Target, a UPF0175 family protein from the FCB group of bacteria (possibly one domain of it): MTAQELLTEIAVMLFQREKLTLGQAARLAGMPQFKFQLLLGSRNIPIHYGIEEYREDLETLKSLQL

Starting binder, a nanobody (VHH) of 121 residues: QVQLQESGGGLVQAGGSLRLSCAASGRTDNILFMGWFRQAPGTEREFVAAILLISGRTYYADSVKGRFTISIDKAKNTVYLQMNSLKPEDTAVYYCAAARLTPDFRAREYWGQGTQVTVSS

The predicted pose of the binder on its target:
Amino acid sequence: MTAQELLTEIAVMLFQREKLTLGQAARLAGMPQFKFQLLLGSRNIPIHYGIEEYREDLETLKSLQL
Amino acid sequence: QVQLQESGGGLVQAGGSLRLSCAASGRTDNILFMGWFRQAPGTEREFVAAILLISGRTYYADSVKGRFTISIDKAKNTVYLQMNSLKPEDTAVYYCAAARLTPDFRAREYWGQGTQVTVSS
């Protein structure tokens, strides 16, 4: 086990606990988001939008409004 | 930045015990894990043990399970490695490691200078 492998386990744990978004967890795991999704799939971990991800999208849209 | 300072290394006879300490100072908020790696001459650095600060979960290399125990005093930002039933093959430089979560949701790794553990037969 390397330090990076340990960080990947932490990223999966934080994603499962809904403490990080998919993108944030992928960054912590040091891999592109699509590879992180493949990793989650290989472990049978479901991927779904969380309330925080939805709110972030809404805040971005609001910041673009005049 | 985080500074890590190991202590407690030394010379011990096989079957003996040592306790290593690693004190973290500097920016110690958001540390994800603290742990120990070791390196003997002519080998690659190998994992020994780690503790996740977010859950308290511990990890051990198979070679040390049942003999080594990692623990933490969060008030002192200090991790300990209790090493029992030491064997000559445990002889190595032991490095403390920590990873800190950065604002961009990446990790920055920090390493100590190492402490020598020598187990004589």

The site was a largely helical, nonpolar surface. The binder's CDR1 and CDR2 loops covered target Leu6, Leu7, Ile10, Met13, Leu14 and Leu28, while CDR3 reached Leu7, Leu20, Gln24, Arg27 and Leu28. Framework residues lay against the target's N-terminus. Numbering runs sequentially along each chain and follows no antibody scheme. All structures and outcomes here were computed, and none was measured in an experiment.

## Variant 1: position 54

Changing binder isoleucine 54 to phenylalanine, in CDR2, improved predicted binding. The isoleucine had touched only target Leu14, whereas the ring also reached Ile10 and Arg17. A broad aromatic face probably covered more of this helical surface, where even arginine offers a nonpolar stem. This variant became the running best.

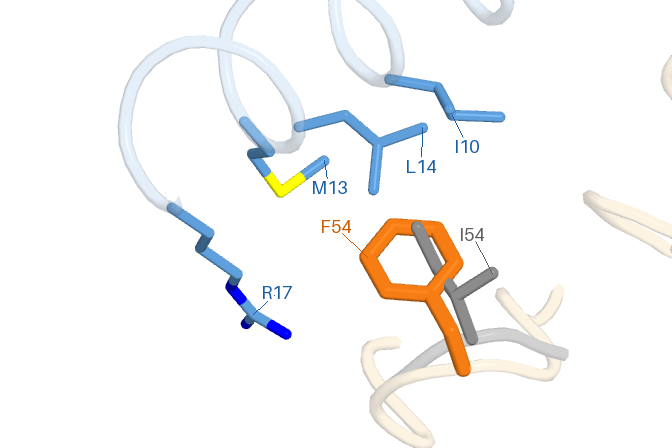
Isoleucine 54 to phenylalanine, with the old side chain in gray, the new one in orange and target Ile10, Met13, Leu14 and Arg17 in blue. These views use one predicted model apiece and draw its polar contacts as dashes; only those that persist from model to model count as bonds in the text.

## Variant 2: position 50

With alanine 50 to tyrosine, also in CDR2, the binder was far less likely to bind, by the model. The alanine had only grazed target Leu6, and the variant could not be placed reliably on the target. The light contact probably concealed a space too tight for a ring. Ala50 stayed.

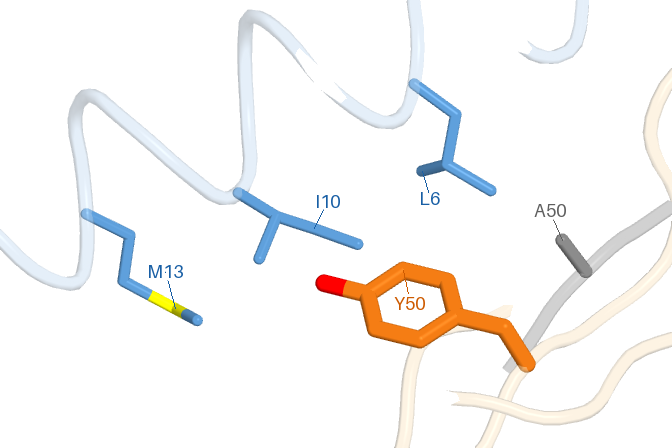
Alanine 50 to tyrosine, with target Leu6, Ile10 and Met13.

## Variant 3: position 52

The modelled interaction got stronger with leucine 52 to valine. This CDR2 residue kept its partners, target Ile10 and Met13, and the gains came elsewhere: binder Phe54 reached target Leu66, and binder Phe105 reached target Asp57 and Thr60. The shorter side chain may have let the proteins settle together more snugly. The running best now carried both Val52 and Phe54.

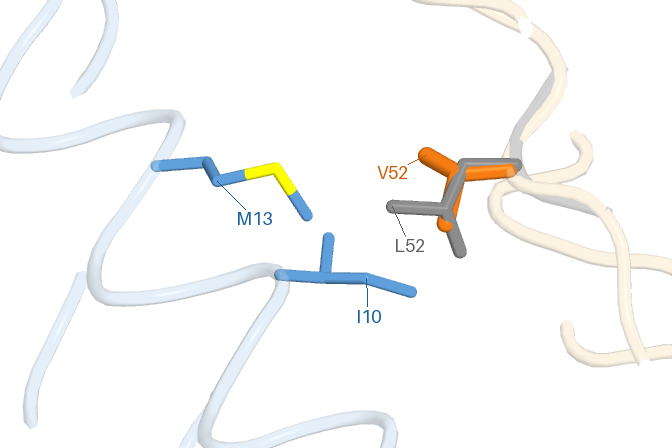
Leucine 52 to valine beside target Ile10 and Met13, with the old binder laid onto the new pose.

## Variant 4: position 54

Returning phenylalanine 54 to isoleucine reduced predicted binding. The residue kept target Leu14 but gave up Arg17 and Leu66, and binder Phe105 lost target Asp57, Thr60 and Leu61. Binder Ser55 picked up target Met13, while binder Arg106 sat near the like charge of target Arg27. The ring was thus favored with either leucine or valine at 52, and it was retained.

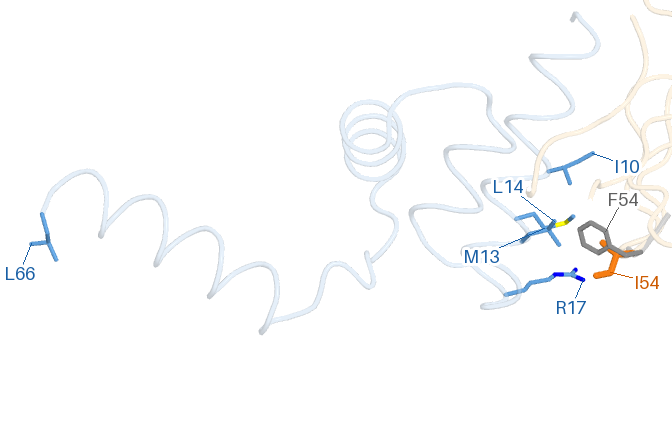
Phenylalanine 54 to isoleucine, with target Ile10, Met13, Leu14, Arg17 and Leu66.

## Variant 5: position 56

Glycine 56 to aspartate left predicted binding essentially unchanged. Neither residue made a lasting contact from this part of CDR2, so the added carboxylate presumably stayed in solvent. The substitution was not kept.

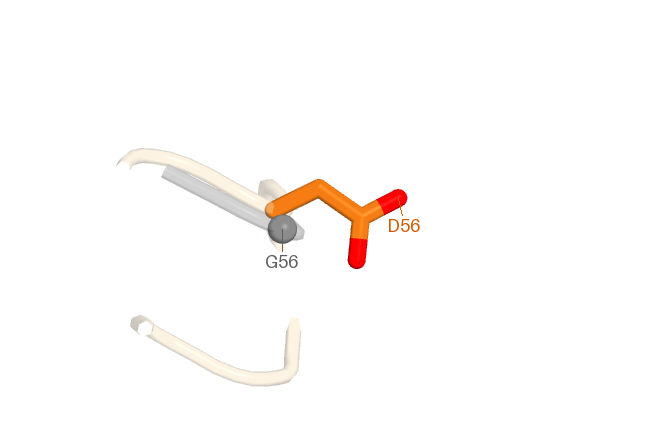
Glycine 56 to aspartate, with no target residue near enough to draw.

## Variant 6: position 105

Substituting phenylalanine 105 to glutamine, in CDR3, made the modelled interaction much weaker. The ring had lain against target Leu20, Gln24, Arg27, Asp57, Thr60 and Leu61. Glutamine kept only the Gln24 contact and the hydrogen bond between its backbone and that of target Leu28. Binder Phe54 also lost target Leu66, and binder Arg106 came near target Arg27, a potentially repulsive pairing. These shifts accompanied the drop without establishing its cause. Phe105 remained.

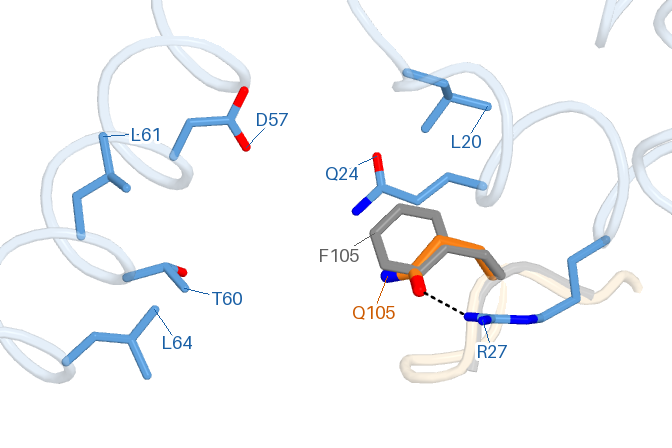
Phenylalanine 105 to glutamine, among target Leu20, Gln24, Arg27, Asp57, Thr60, Leu61 and Leu64.

## Variant 7: position 57

After arginine 57 to lysine, the binder was about as likely to bind, by the model. The CDR2 arginine had no consistent partner, while lysine leaned on target Met13. The charge was preserved, and a contact from such a flexible chain was probably worth little. The running best kept its arginine.

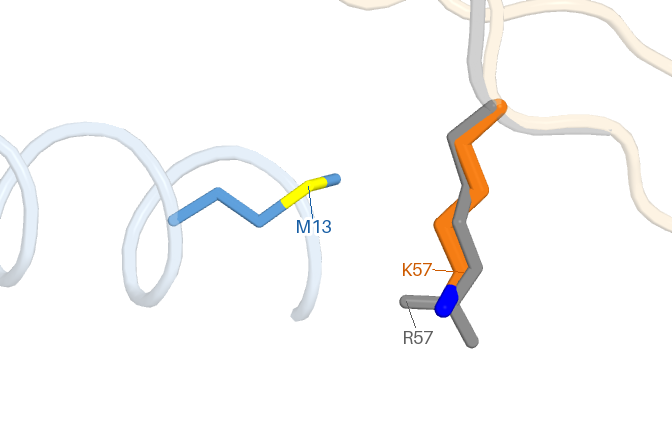
Binder arginine 57 to lysine, beside target Met13.

## Variant 8: position 109

Glutamate 109 to leucine made no real difference to predicted binding. From CDR3, glutamate had skimmed target Ala3, Gln4 and Leu7, whereas leucine rested on Ala3 alone. A lone alanine offers little surface to bury, which may explain why the hydrophobic replacement brought no benefit. It was set aside.

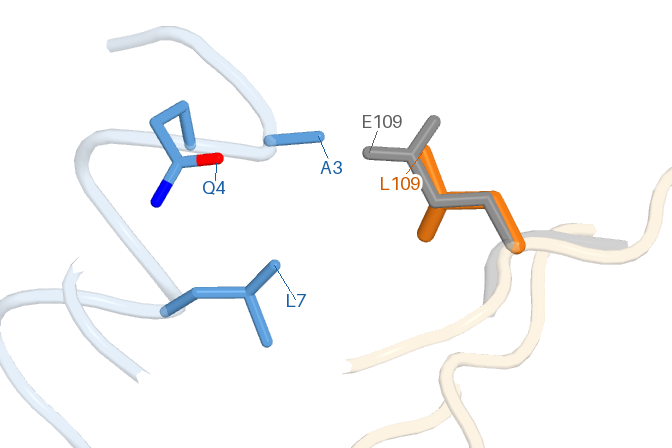
Glutamate 109 to leucine, with target Ala3, Gln4 and Leu7.

## Variant 9: position 108

The modelled interaction held steady with arginine 108 to aspartate. Although the charge was reversed, neither side chain engaged the target consistently, suggesting that this CDR3 position lay outside the working interface. Arg108 stayed.

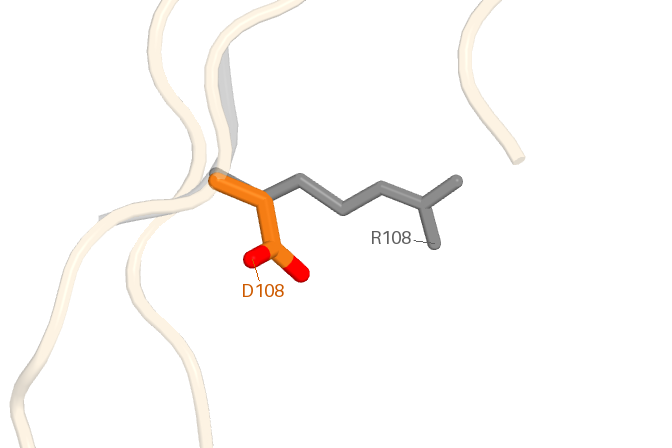
Arginine 108 to aspartate, with no target residue within drawing range.

## Variant 10: position 105

For phenylalanine 105 to threonine, predicted binding was about the same. Threonine touched target Gln24 and hydrogen-bonded to Arg27, but lacked the ring's wider packing and the backbone bond to Leu28. The new bond may have compensated, although the contacts did not fully explain why threonine fared so much better than glutamine. A ring was evidently not essential in the model, but the running best retained Phe105.

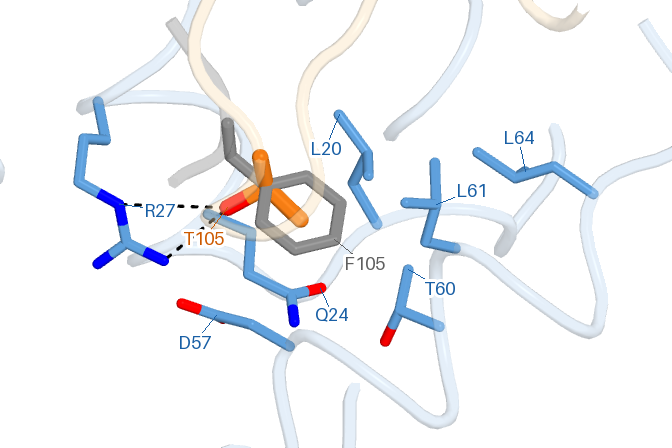
Phenylalanine 105 to threonine, with target Leu20, Gln24, Arg27, Asp57, Thr60, Leu61 and Leu64.

## Variant 11: position 105

Phenylalanine 105 to tyrosine left the modelled interaction roughly as strong as before. Tyrosine preserved the packing on target Leu20 and Gln24 and the backbone bond to Leu28. It gave up Arg27, Asp57, Thr60 and Leu61, and binder Phe54 lost target Leu66. Glutamine had lost these too, so their absence alone could not account for its result. Tyrosine was not adopted.

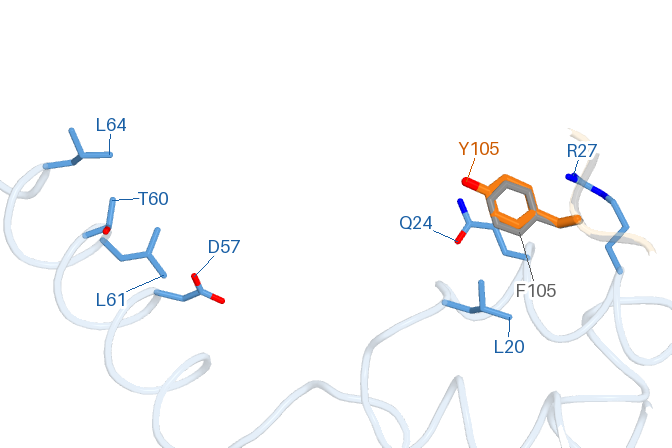
Phenylalanine 105 to tyrosine, surrounded by target Leu20, Gln24, Arg27, Asp57, Thr60, Leu61 and Leu64.

## Variant 12: position 59

With tyrosine 59 to leucine, in CDR2, predicted binding hardly moved. Tyrosine had covered target Met1 and Leu6, while leucine only brushed Leu6. Elsewhere, binder Asn30, Phe37 and Arg57 gained contacts with target Leu66, Thr2 and Met13, respectively. Either these offset the loss or the ring had contributed little. Tyr59 was kept.

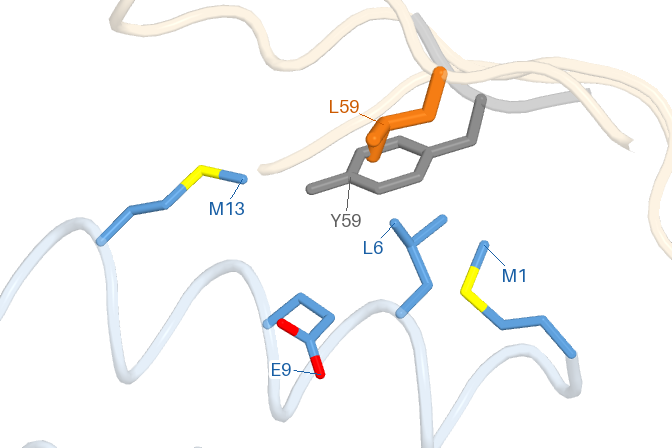
Tyrosine 59 to leucine, with target Met1, Leu6, Glu9 and Met13.

## Variant 13: position 104

Aspartate 104 to asparagine left the binder no more or less likely to bind, by the model. A backbone hydrogen bond between this CDR3 residue and target Arg27 gave way to a glancing contact, while binder Pro103 settled against target Leu61. Neither that bond nor the negative charge appeared critical. The running best was unaltered.

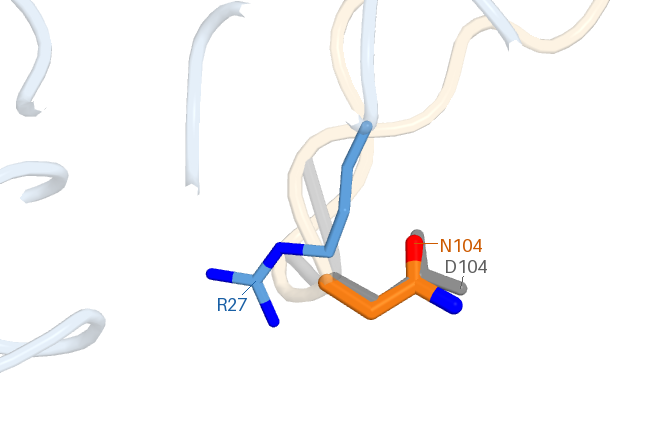
Aspartate 104 to asparagine, next to target Arg27.

## Variant 14: position 59

Predicted binding was effectively unchanged by tyrosine 59 to tryptophan. The larger ring kept target Met1 and Leu6 and added Glu9, and binder Arg57 touched target Met13. Since smaller and larger side chains fared alike, this position probably had room to spare and little influence. Tryptophan was not carried forward.

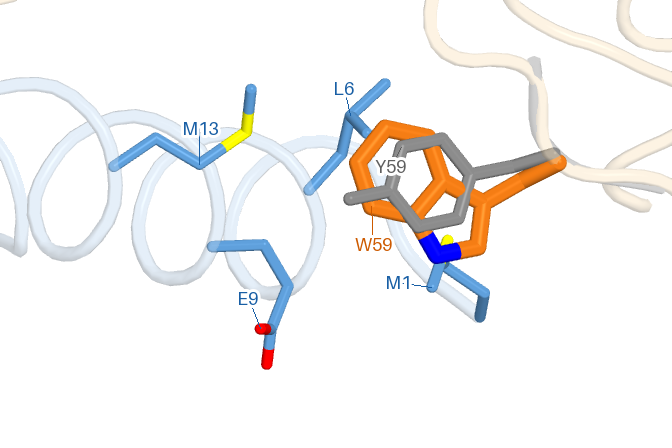
Tyrosine 59 to tryptophan, with target Met1, Leu6, Glu9 and Met13.

## Variant 15: position 52

Changing valine 52 to tryptophan sharply reduced predicted binding. Valine had fitted against target Ile10 and Met13, but with tryptophan the model found no dependable arrangement of the complex. Together with valine's advantage over leucine, this suggested a cramped space against the helix that suited a compact side chain. Val52 stayed.

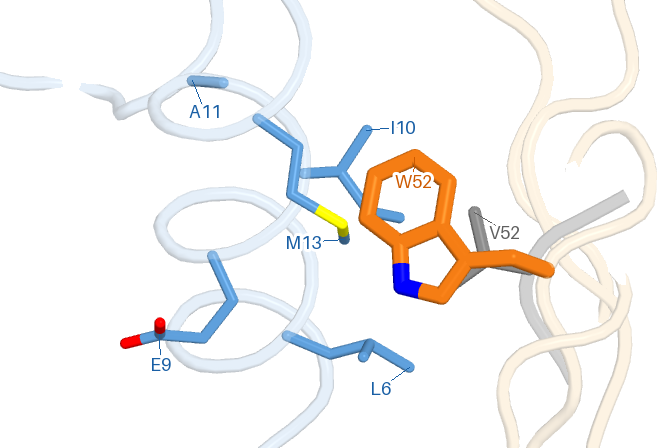
Valine 52 to tryptophan, laid onto the earlier design's pose, with target Leu6, Glu9, Ile10, Ala11 and Met13.

## Variant 16: position 107

The modelled interaction became far weaker with alanine 107 to leucine. The alanine's methyl group had rested on target Leu7, and the variant had no well-defined binding position. Leucine suited the nonpolar surroundings chemically, so its bulk was the likelier problem, perhaps wedging CDR3 away from the helix. Ala107 was retained.

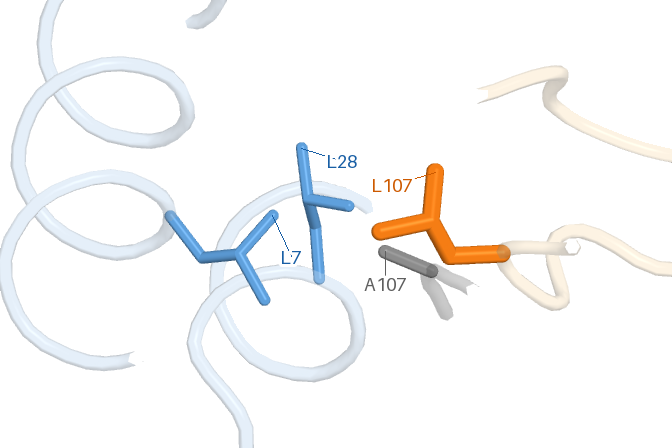
Alanine 107 to leucine, with target Leu7 and Leu28.

## Variant 17: position 103

Proline 103 to aspartate had no appreciable effect on predicted binding. Proline had lightly touched target Asp57 and Leu61, and aspartate lay against Leu61. This part of CDR3 apparently tolerated both a new charge and the loss of proline's rigidity. The substitution was not kept.

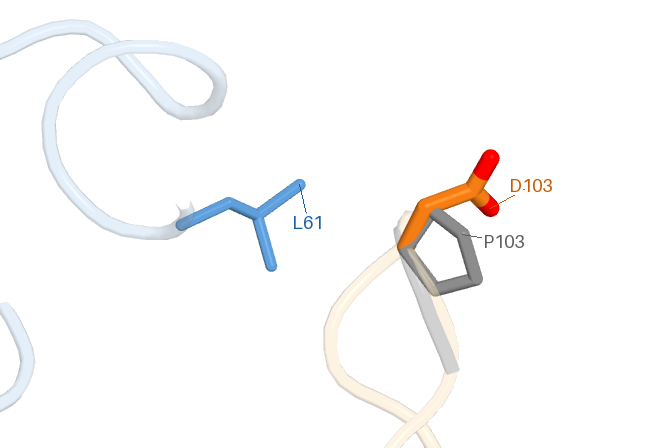
Proline 103 to aspartate, beside target Leu61.

## Variant 18: position 104

With aspartate 104 to glutamine, the modelled interaction was neither stronger nor weaker to any clear degree. The backbone hydrogen bond with target Arg27 persisted despite the longer, neutral side chain. As with asparagine, the result suggested that little depended on the charge here. Asp104 remained.

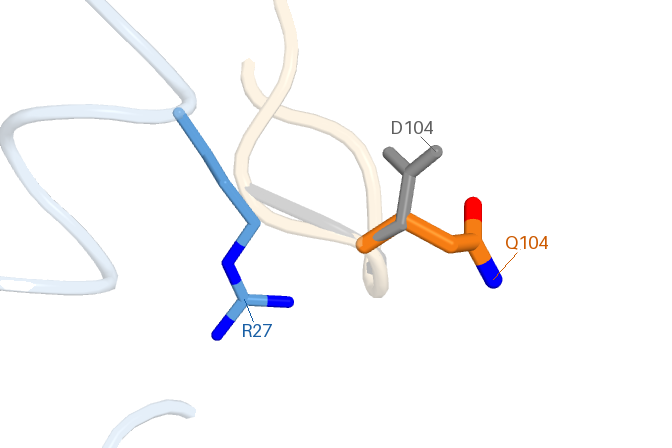
Aspartate 104 to glutamine, next to target Arg27.

## The final design

The best design overall was variant 3: QVQLQESGGGLVQAGGSLRLSCAASGRTDNILFMGWFRQAPGTEREFVAAIVLFSGRTYYADSVKGRFTISIDKAKNTVYLQMNSLKPEDTAVYYCAAARLTPDFRAREYWGQGTQVTVSS

It combined isoleucine 54 to phenylalanine with leucine 52 to valine. By the model, it was far more likely to bind than the starting nanobody, and its interface was predicted with confidence.

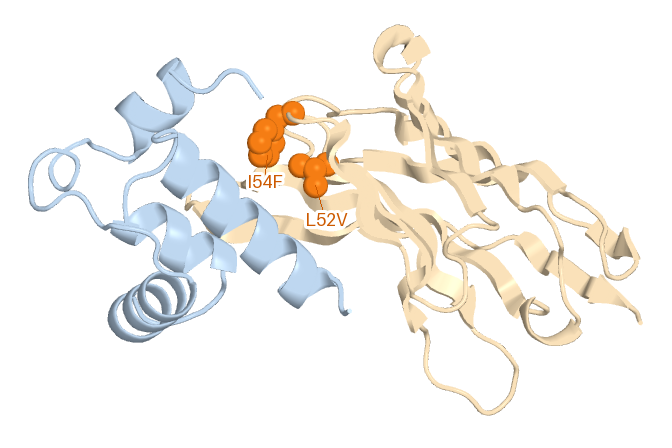
The whole final complex, with the target in pale blue, the binder in pale orange and the side chains that differ from the start as orange spheres.

## What this target wants

The predictions favored well-fitted nonpolar packing along the target helix running through Leu6, Leu7, Ile10, Met13 and Leu14. In CDR2, that meant a compact valine at 52 against target Ile10 and Met13, and a phenylalanine at 54 across target Leu14, Arg17 and Leu66. Binder Leu32, Phe33, Phe37, Phe47 and Leu101 completed the nonpolar face, although their importance was never tested by substitution.

In CDR3, Phe105 made the broadest contact, around target Leu20, Gln24 and Arg27, with a backbone bond to Leu28. Tyrosine and threonine did about as well there in the model, while glutamine was strongly disfavored for reasons that remained unclear.

Binder positions 56, 57, 59, 103, 104, 108 and 109 accepted the substitutions tried, including several changes of charge, without predicted gain. The clearest thing to avoid was added bulk at binder positions 50, 52 and 107, where the predictions favored keeping small nonpolar side chains: alanine, valine and alanine, respectively.